The target is a DUF218 domain-containing protein from Cyanophyceae.

Target sequence: MTALSGLIGSGCMIFGLPCLPPIIASPSTREPQAILVLGGSPSREKFAAQFALQHPQLPIFVSSGSPEEYAKYVFDRAGVDRSRIHLDYRAVDTVSNFTIMVKELQKRNITDVYVITSDFHMPRALVIGKIVLGSRGIEMYPVTIPSSIKSESPTKSLRDGLRSVFWLVTGS

Starting binder sequence: MTEREKRRRRRRKMYEAYFIKLKVLEAIEKGHHDLEHLLHDLEHFLEKEFGLHVDDLTEEDFDKAMEEEEAEDDF

Backbone model:
């Protein structure tokens, strides 16, 4: 009964026989592949250094963080291999943090990324990141740092959400 | 210069001053105790120029100050 035992892709070739069930792949390929740090506070880089020690294979991207010399000091002091650290200073706001870095992530075929920022800022970052990264098939895994800062106004999240949609519609 | 640009320049200067303080502190710990008056002067400078507290200017105090700058920057 060779006609009844076909494999996926070839097993459905035997006329009159049911196809083989789809191959059930393990979802283990959906693990984060990088760490993205949104700049603006040295606490974020210090936390990211400790977080990176717990994830020793992941590249670390810092978007518009502390000056290069200080950022290197923070990661060196923590013992993070310098080859993992990618500092970028092109972003001038949270929207550009994501629109610039999404391109860097795509170049490396990264589809799942930790995003580190402070609790007061995370709601705005989530809105922007879900639009910008999500538009390119990149899953965001928020990692929130506690702070004593009052949460940002929701109007900033709305404003930047609209800016992100504008970017999506008008430019790539 | 815009208000955002002014805030970023201020933050950069704060980082630079603080990093110099860290290097002076490292030198003192290695035995250069003649630099203790410079450490005091740097802490006073940071307080005067940036509103950072003198007596216990710690890495935590600096981190908190920079978080406050970020929150105001609307980055």
């Amino acid at each position: 009964m060779t006609a009844l035992s076909g494999l996926i892709g070839s097993g459905c070739m035997i006329f009159g026989l049911p196809c083989l069930p789809p191959i059930i792949a393990s979802p283990s390929t959906r693990e984060p592949q990088a760490i993205l740090v949104l700049g603006g506070s040295p606490s974020r880089e210090k936390f990211a250094a400790q977080f990176a020690l717990q994830h020793p294979q992941l590249p670390i991207f810092v978007s518009s963080g502390s000056p290069e010399e200080y950022a290197k000091y923070v990661f060196d002091r923590a013992g993070v291999d310098r080859s993992r650290i990618h500092l970028d200073y092109r972003a001038v706001d949270t929207v550009s943090n994501f629109t610039i870095m999404v391109k860097e992530l795509q170049k490396r075929n990264i589809t799942d990324v930790y995003v580190i920022t402070s609790d007061f800022h995370m709601p705005r970052a989530l809105v922007i990141g879900k639009i910008v990264l999500g538009s390119r098939g990149i899953e965001m895994y928020p990692v929130t740092i506690p702070s004593s800062i009052k949460s940002e106004s929701p109007t900033k999240s709305l404003r930047d959400g609209l800016r992100s949609v504008f970017w999506l519609v008008t430019g790539s | 210069m815009t208000e955002r640009e002014k805030r970023r320049r201020r933050r950069r200067k704060m980082y630079e001053a603080y990093f110099i303080k860290l290097k002076v502190l490292e030198a003192i710990e290695k035995g250069h105790h003649d630099l203790e008056h410079l450490l005091h002067d740097l802490e006073h400078f940071l307080e005067k120029e940036f509103g950072l507290h003198v007596d216990d200017l710690t890495e935590e105090d600096f981190d908190k100050a920079m978080e406050e700058e970020e929150a105001e920057d609307d980055f």

All structures and binding outcomes here are computational estimates, and none has been measured.

## Step 1: Both ends of the binder

What happens when the starting binder, our first reference, takes Leu22Asn, Glu59Met and Glu67Asp? It ranks far worse, and the prediction cannot place it reliably on the target.

In the reference, Leu22 on helix 1 rests against the target's Tyr73. On helix 3, Glu59 forms salt bridges with target Lys46 and Arg77, while Glu67 lies against target Ser41 and Ile149. The changes make a hydrophobic contact polar, remove a charge and shorten a side chain, and any of these could be responsible.

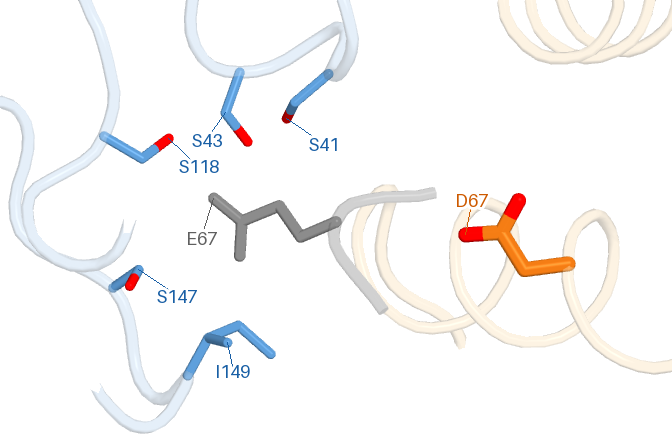
Glu67Asp overlaid on the reference pose near target Ser41, Ser118 and Ile149, with the old side chain gray, the new one orange and target residues blue. Throughout, dashed lines are the polar contacts of just the one model drawn; the text counts only contacts that most of the models share.

## Step 2: Redistributing charge

How does the binder fare with Arg8Val, Phe19Arg, Glu59Ser and Glu70Tyr? It ranks about the same, so the reference stays.

Val8 gives up arginine's hydrogen bond to the backbone of target Val92, and Ser59 only grazes target Lys46. Arg19 keeps phenylalanine's contacts with target Glu69 and Tyr70 but loses Tyr73. The binder's new Tyr70 trades a salt bridge with target Arg44 for a hydrogen bond to the backbone of target Gly65. Either the lost contacts matter little or the gains offset them.

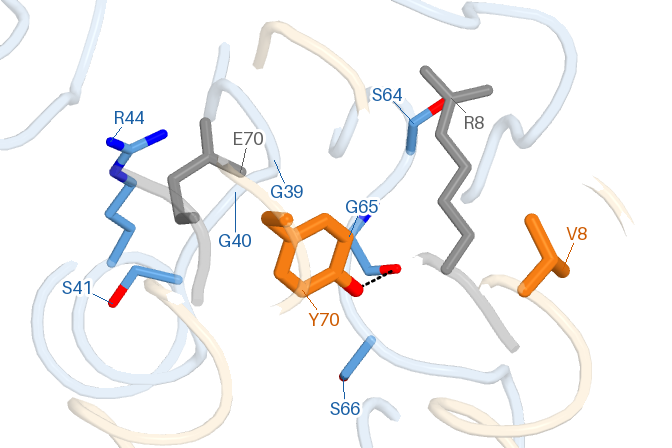
Glu70Tyr and Arg8Val, with target Gly40, Arg44 and Gly65.

## Step 3: The tail and the helices

What follows from Phe19Met, Glu67Gln, Asp74Ser and Phe75Met? Predicted binding is far worse, with no dependable pose.

In the reference's tail, Asp74 pairs with target Lys156 and Arg159, and Phe75 lies against target Val92 and Asp93. The variant removes the charges at binder positions 67 and 74 and the rings at 19 and 75, so it may loosen several anchors at once.

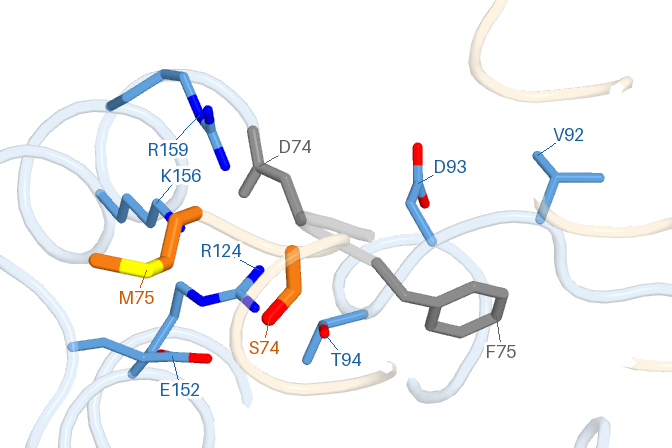
Phe75Met and Asp74Ser overlaid on the reference pose, near target Val92, Asp93, Lys156 and Arg159.

## Step 4: Along helix 3

Where do Phe19Leu, Glu59Asp, Asp63His and Met66Ile leave the design? It comes out far ahead in the prediction and becomes the reference.

Leu19 keeps phenylalanine's contacts, and Ile66 replaces methionine against target Pro42. Asp59 still pairs with target Lys46. His63 gives up aspartate's salt bridge to that lysine but stays against it and Pro42, and adds target Ser43. Elsewhere, binder Phe62 reaches target Tyr70, and binder Glu26 hydrogen-bonds to target Tyr73. A snugger fit may explain the gain, though no single change can be credited.

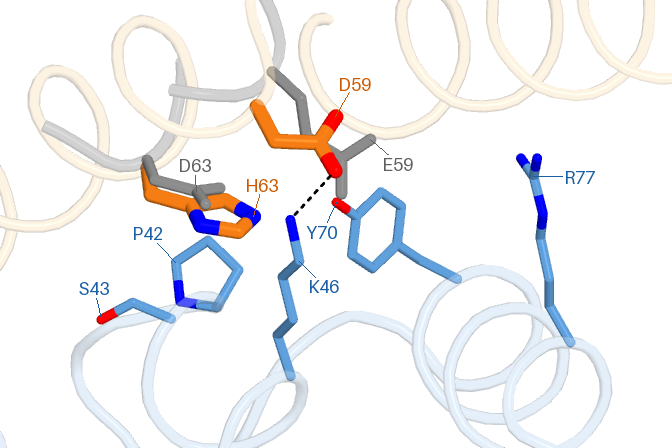
Asp63His and Glu59Asp, with target Pro42, Ser43, Lys46 and Arg77.

## Step 5: Methionines and similar charges

What do Tyr15Met, Lys23Arg, Lys64Met and Glu67Asp do together? They rank far worse, leaving the binder's position uncertain.

In the current reference, Glu67 forms a salt bridge with target Arg44 and hydrogen bonds to target Ser118 and Ser147. Aspartate has the same charge but may be too short for this network. Met15 also removes a ring that lies against target Pro42, Ser66, Pro67 and Tyr70. Binder Lys23 and Lys64 have less contact to lose.

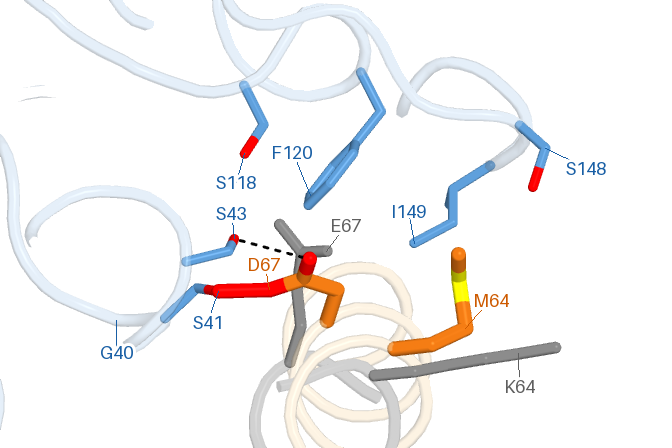
Glu67Asp and Lys64Met, with target Ser41, Ser118, Ser148 and Ile149.

## Step 6: Position 61

What does Asp61Ser do by itself? It is predicted to strengthen binding, and the variant becomes the reference.

Neither residue at this helix 3 position keeps contact with the target, and binder Lys23 loses its contact with target Tyr73. The gain belongs to this change, but the contacts do not explain it.

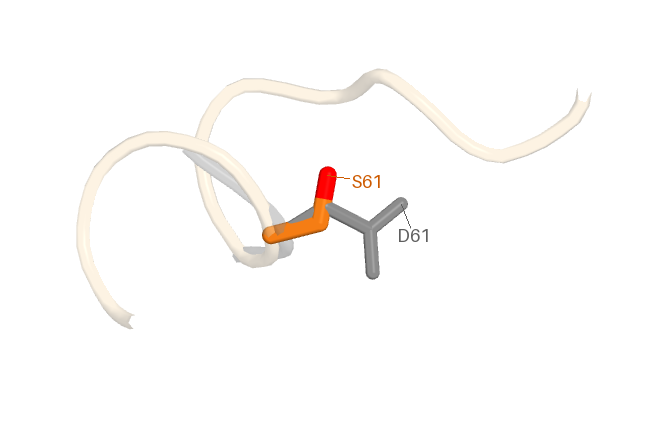
Asp61Ser, with no target residue close enough to draw.

## Step 7: Rings and a charge reversal

How do Tyr15Phe, Leu22Ile, Glu67Arg and Phe75Met rank? They fall far behind in the prediction, which finds no convincing pose.

Arg67 would put a positive charge beside target Arg44, where glutamate supplied a negative one. Met75 removes a ring nestled among target Ser64, Val92 and Asp93. These seem likelier causes than the milder substitutions in helix 1.

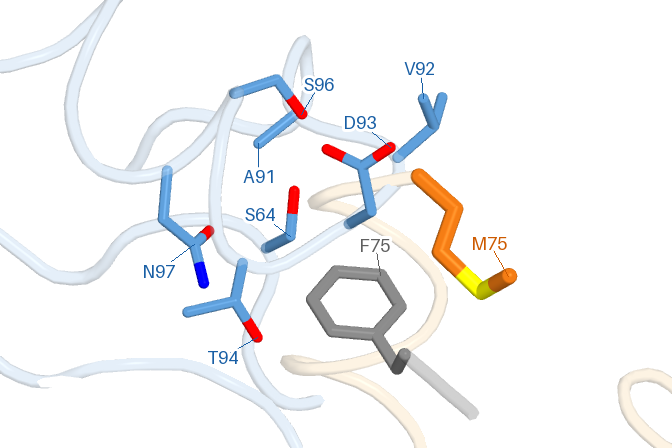
Phe75Met overlaid on the reference pose, near target Ser64, Val92, Asp93 and Thr94.

## Step 8: Neutral side chains

What is the effect of Arg12Asn, Asp59Gln, Glu67Val and Glu70Gln? They are predicted to weaken binding, and the reference stays.

Val67 touches only target Ser41, losing glutamate's salt bridge and hydrogen bonds. Gln59 exchanges salt bridges for hydrogen bonds to target Lys46 and Tyr70. Asn12 hardly reaches target Pro67, which arginine lay against, while Gln70 stays beside target Gly40. Binder Asp74 also ends up near the like-charged target Asp93. Poorer charge pairing is a plausible cause.

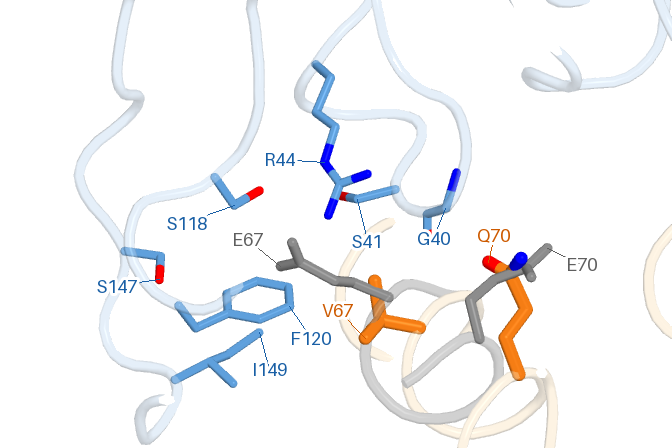
Glu67Val and Glu70Gln, with target Gly40, Ser41, Arg44 and Ser118.

## Step 9: Helices 1 and 2

Do Glu16Asp, Glu36His and Leu42Val move the ranking? It stays roughly level, and none is carried forward.

These binder positions make no lasting target contact before or after. Binder Tyr15 gains a hydrogen bond to target Ser66, and binder Lys23 returns to target Tyr73, without evident benefit.

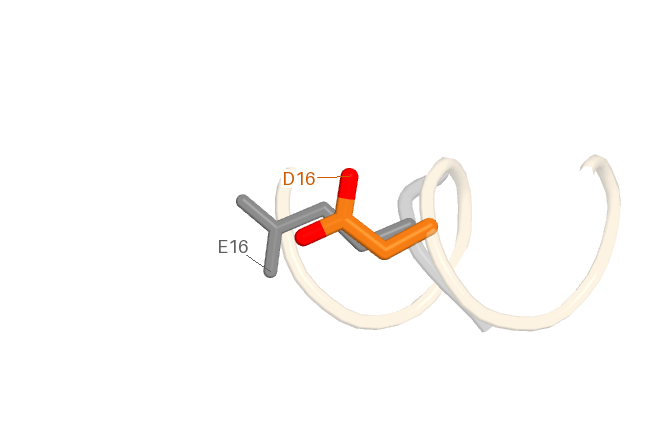
Glu16Asp, with no target residue near enough to show.

## Step 10: Proline and polar residues

What comes of Tyr15Pro, Glu26Asp, Phe62His and Glu67Asn? The design ranks far worse and has no settled placement.

Proline removes the ring at binder position 15 and may distort helix 1. Asn67 lacks glutamate's charge and reach. Asp26 shortens the side chain bonded to target Tyr73, and His62 brings a more polar ring to target Tyr70. Their separate costs are unknown.

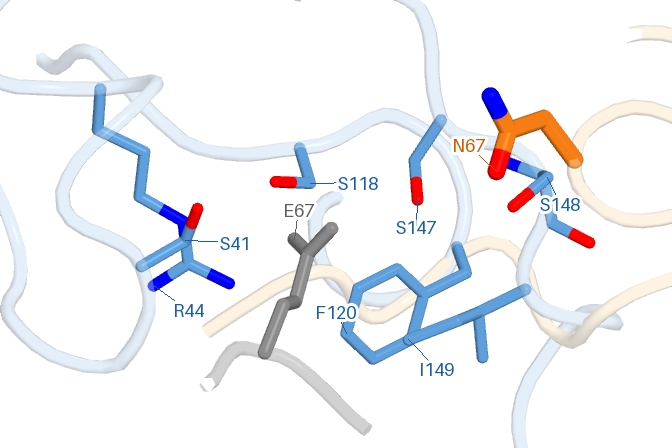
Glu67Asn overlaid on the reference pose, near target Arg44, Ser118 and Ser147.

## Step 11: Exchanging aromatics

How does the design respond to Tyr15Trp, Tyr18Phe, Asp59Ser and Glu70Gln? It is predicted to bind worse than the reference, which stays.

Trp15, Phe18 and Gln70 keep their predecessors' target partners, but Ser59 loses the salt bridges to target Lys46 and Arg77. Binder Arg4, Arg12 and Leu19 also lose contacts, perhaps because the larger tryptophan shifts helix 1. Since Ser59 appeared in step 2 without an overall penalty, it may not be the cause.

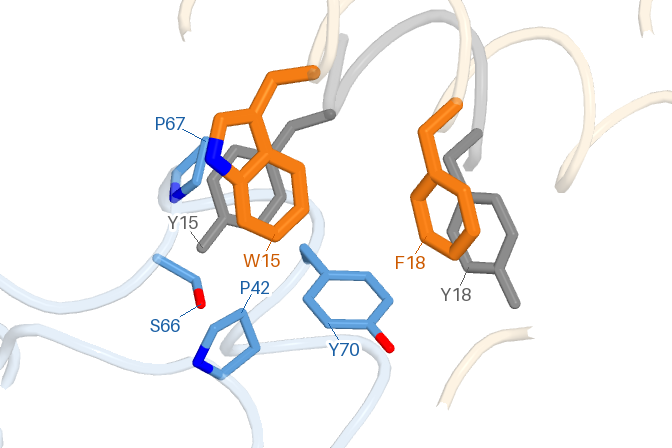
Tyr15Trp and Tyr18Phe, with target Pro42, Ser66, Pro67 and Tyr70.

## Step 12: Positions 9, 41 and 45

What about Arg9Glu, Asp41His and Phe45Tyr? The variant ranks better and takes over as the reference.

These residues, in binder helices 1 and 2, have no persistent target contact in either design, and binder Glu26 loses its packing against target Tyr73. The contacts leave the improvement unexplained.

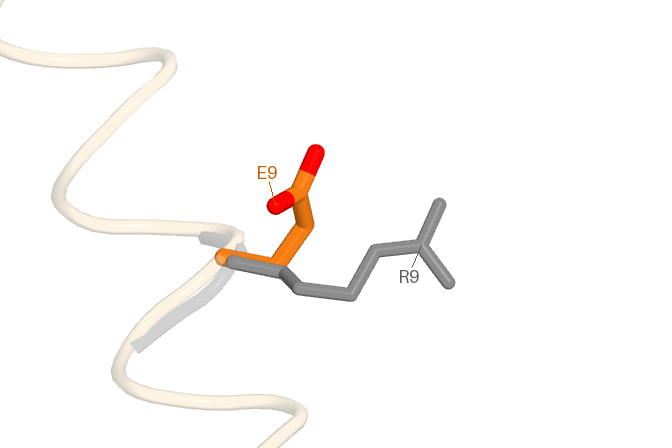
Arg9Glu, with no target residue within drawing range.

## Step 13: Moving the rings

Where does a binder with Tyr15Asn, Phe62Leu, His63Tyr and Phe75Pro land? It comes out far behind, with no trustworthy predicted pose.

Binder positions 15 and 62 both lose rings that meet target Tyr70. His63 hydrogen-bonds to that same residue, and a bulkier tyrosine may not fit in its place. Pro75 removes the terminal aromatic ring and constrains a backbone that bonds to target Thr94 and Arg124. Any of these could contribute.

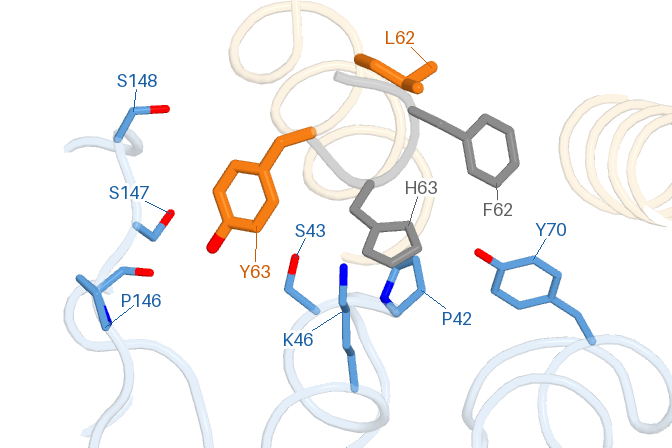
His63Tyr and Phe62Leu overlaid on the reference pose, near target Pro42, Lys46 and Tyr70.

## Step 14: Position 18

What does Tyr18Leu do alone? It is predicted to bind far worse, so Tyr18 stays.

Both side chains touch target Tyr70 from helix 1, so the list of partners does not explain the drop. Tyrosine's broad ring may cover that surface, or support the binder's fold, better than leucine can.

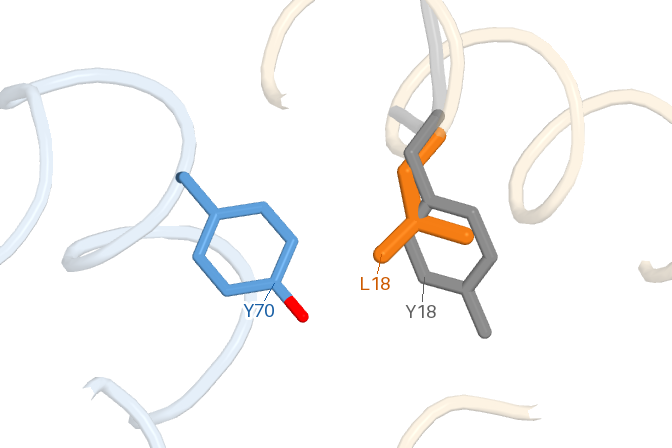
Tyr18Leu beside target Tyr70.

## Step 15: Position 15 and others

How do Tyr15Phe, Leu25Glu, Leu42Val and Glu47Tyr compare with the reference? They come out ahead in the prediction and are kept.

Phe15 retains tyrosine's contacts with target Pro42, Ser66, Pro67 and Tyr70, suggesting that the hydroxyl is dispensable and that step 7 suffered from its other changes. Binder positions 25, 42 and 47 make no regular target contact, and the source of the gain is unclear.

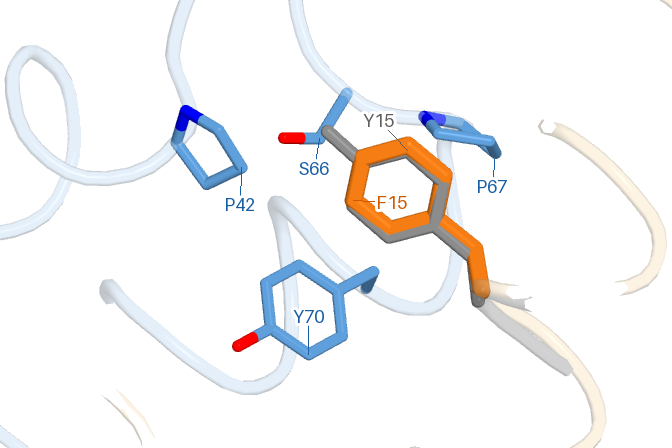
Tyr15Phe, with target Pro42, Ser66, Pro67 and Tyr70.

## What the target wants

The best design carries the changes from steps 4, 6, 12 and 15. It ranks far better than the start and has a confidently predicted interface.

Final binder sequence: MTEREKRRERRRKMFEAYLIKLKVEEAIEKGHHDLEHLLHHVEHYLYKEFGLHVDDLTDESFHKAIEEEEAEDDF

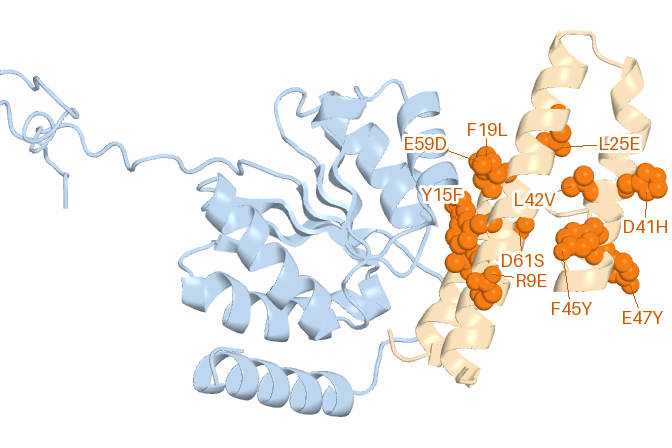
The final complex, with the target pale blue, the binder pale orange and side chains that differ from the start as orange spheres.

The predictions favor aromatic and hydrophobic cover for the target's Pro42, Pro67, Tyr70 and Tyr73, supplied by binder Phe15, Tyr18, Leu19, Leu22, Phe62 and Ile66. Binder His63 adds hydrogen bonds to target Ser43 and Tyr70.

They also favor acids facing the target's basic residues: binder Asp59 at Lys46, Glu67 at Arg44, and Asp74 at Arg124, Lys156 and Arg159. Glutamate's length and charge both appear useful at position 67. The binder ends with Phe75 against target Val92 and Asp93.

The clearest change to avoid is Tyr18Leu, which ranks far worse by itself. Every variant that replaces binder Glu67 or Phe75, or puts a nonaromatic residue at position 15, also falls behind, although always alongside other changes. Positions outside the interface can improve predicted binding too, as Asp61Ser shows.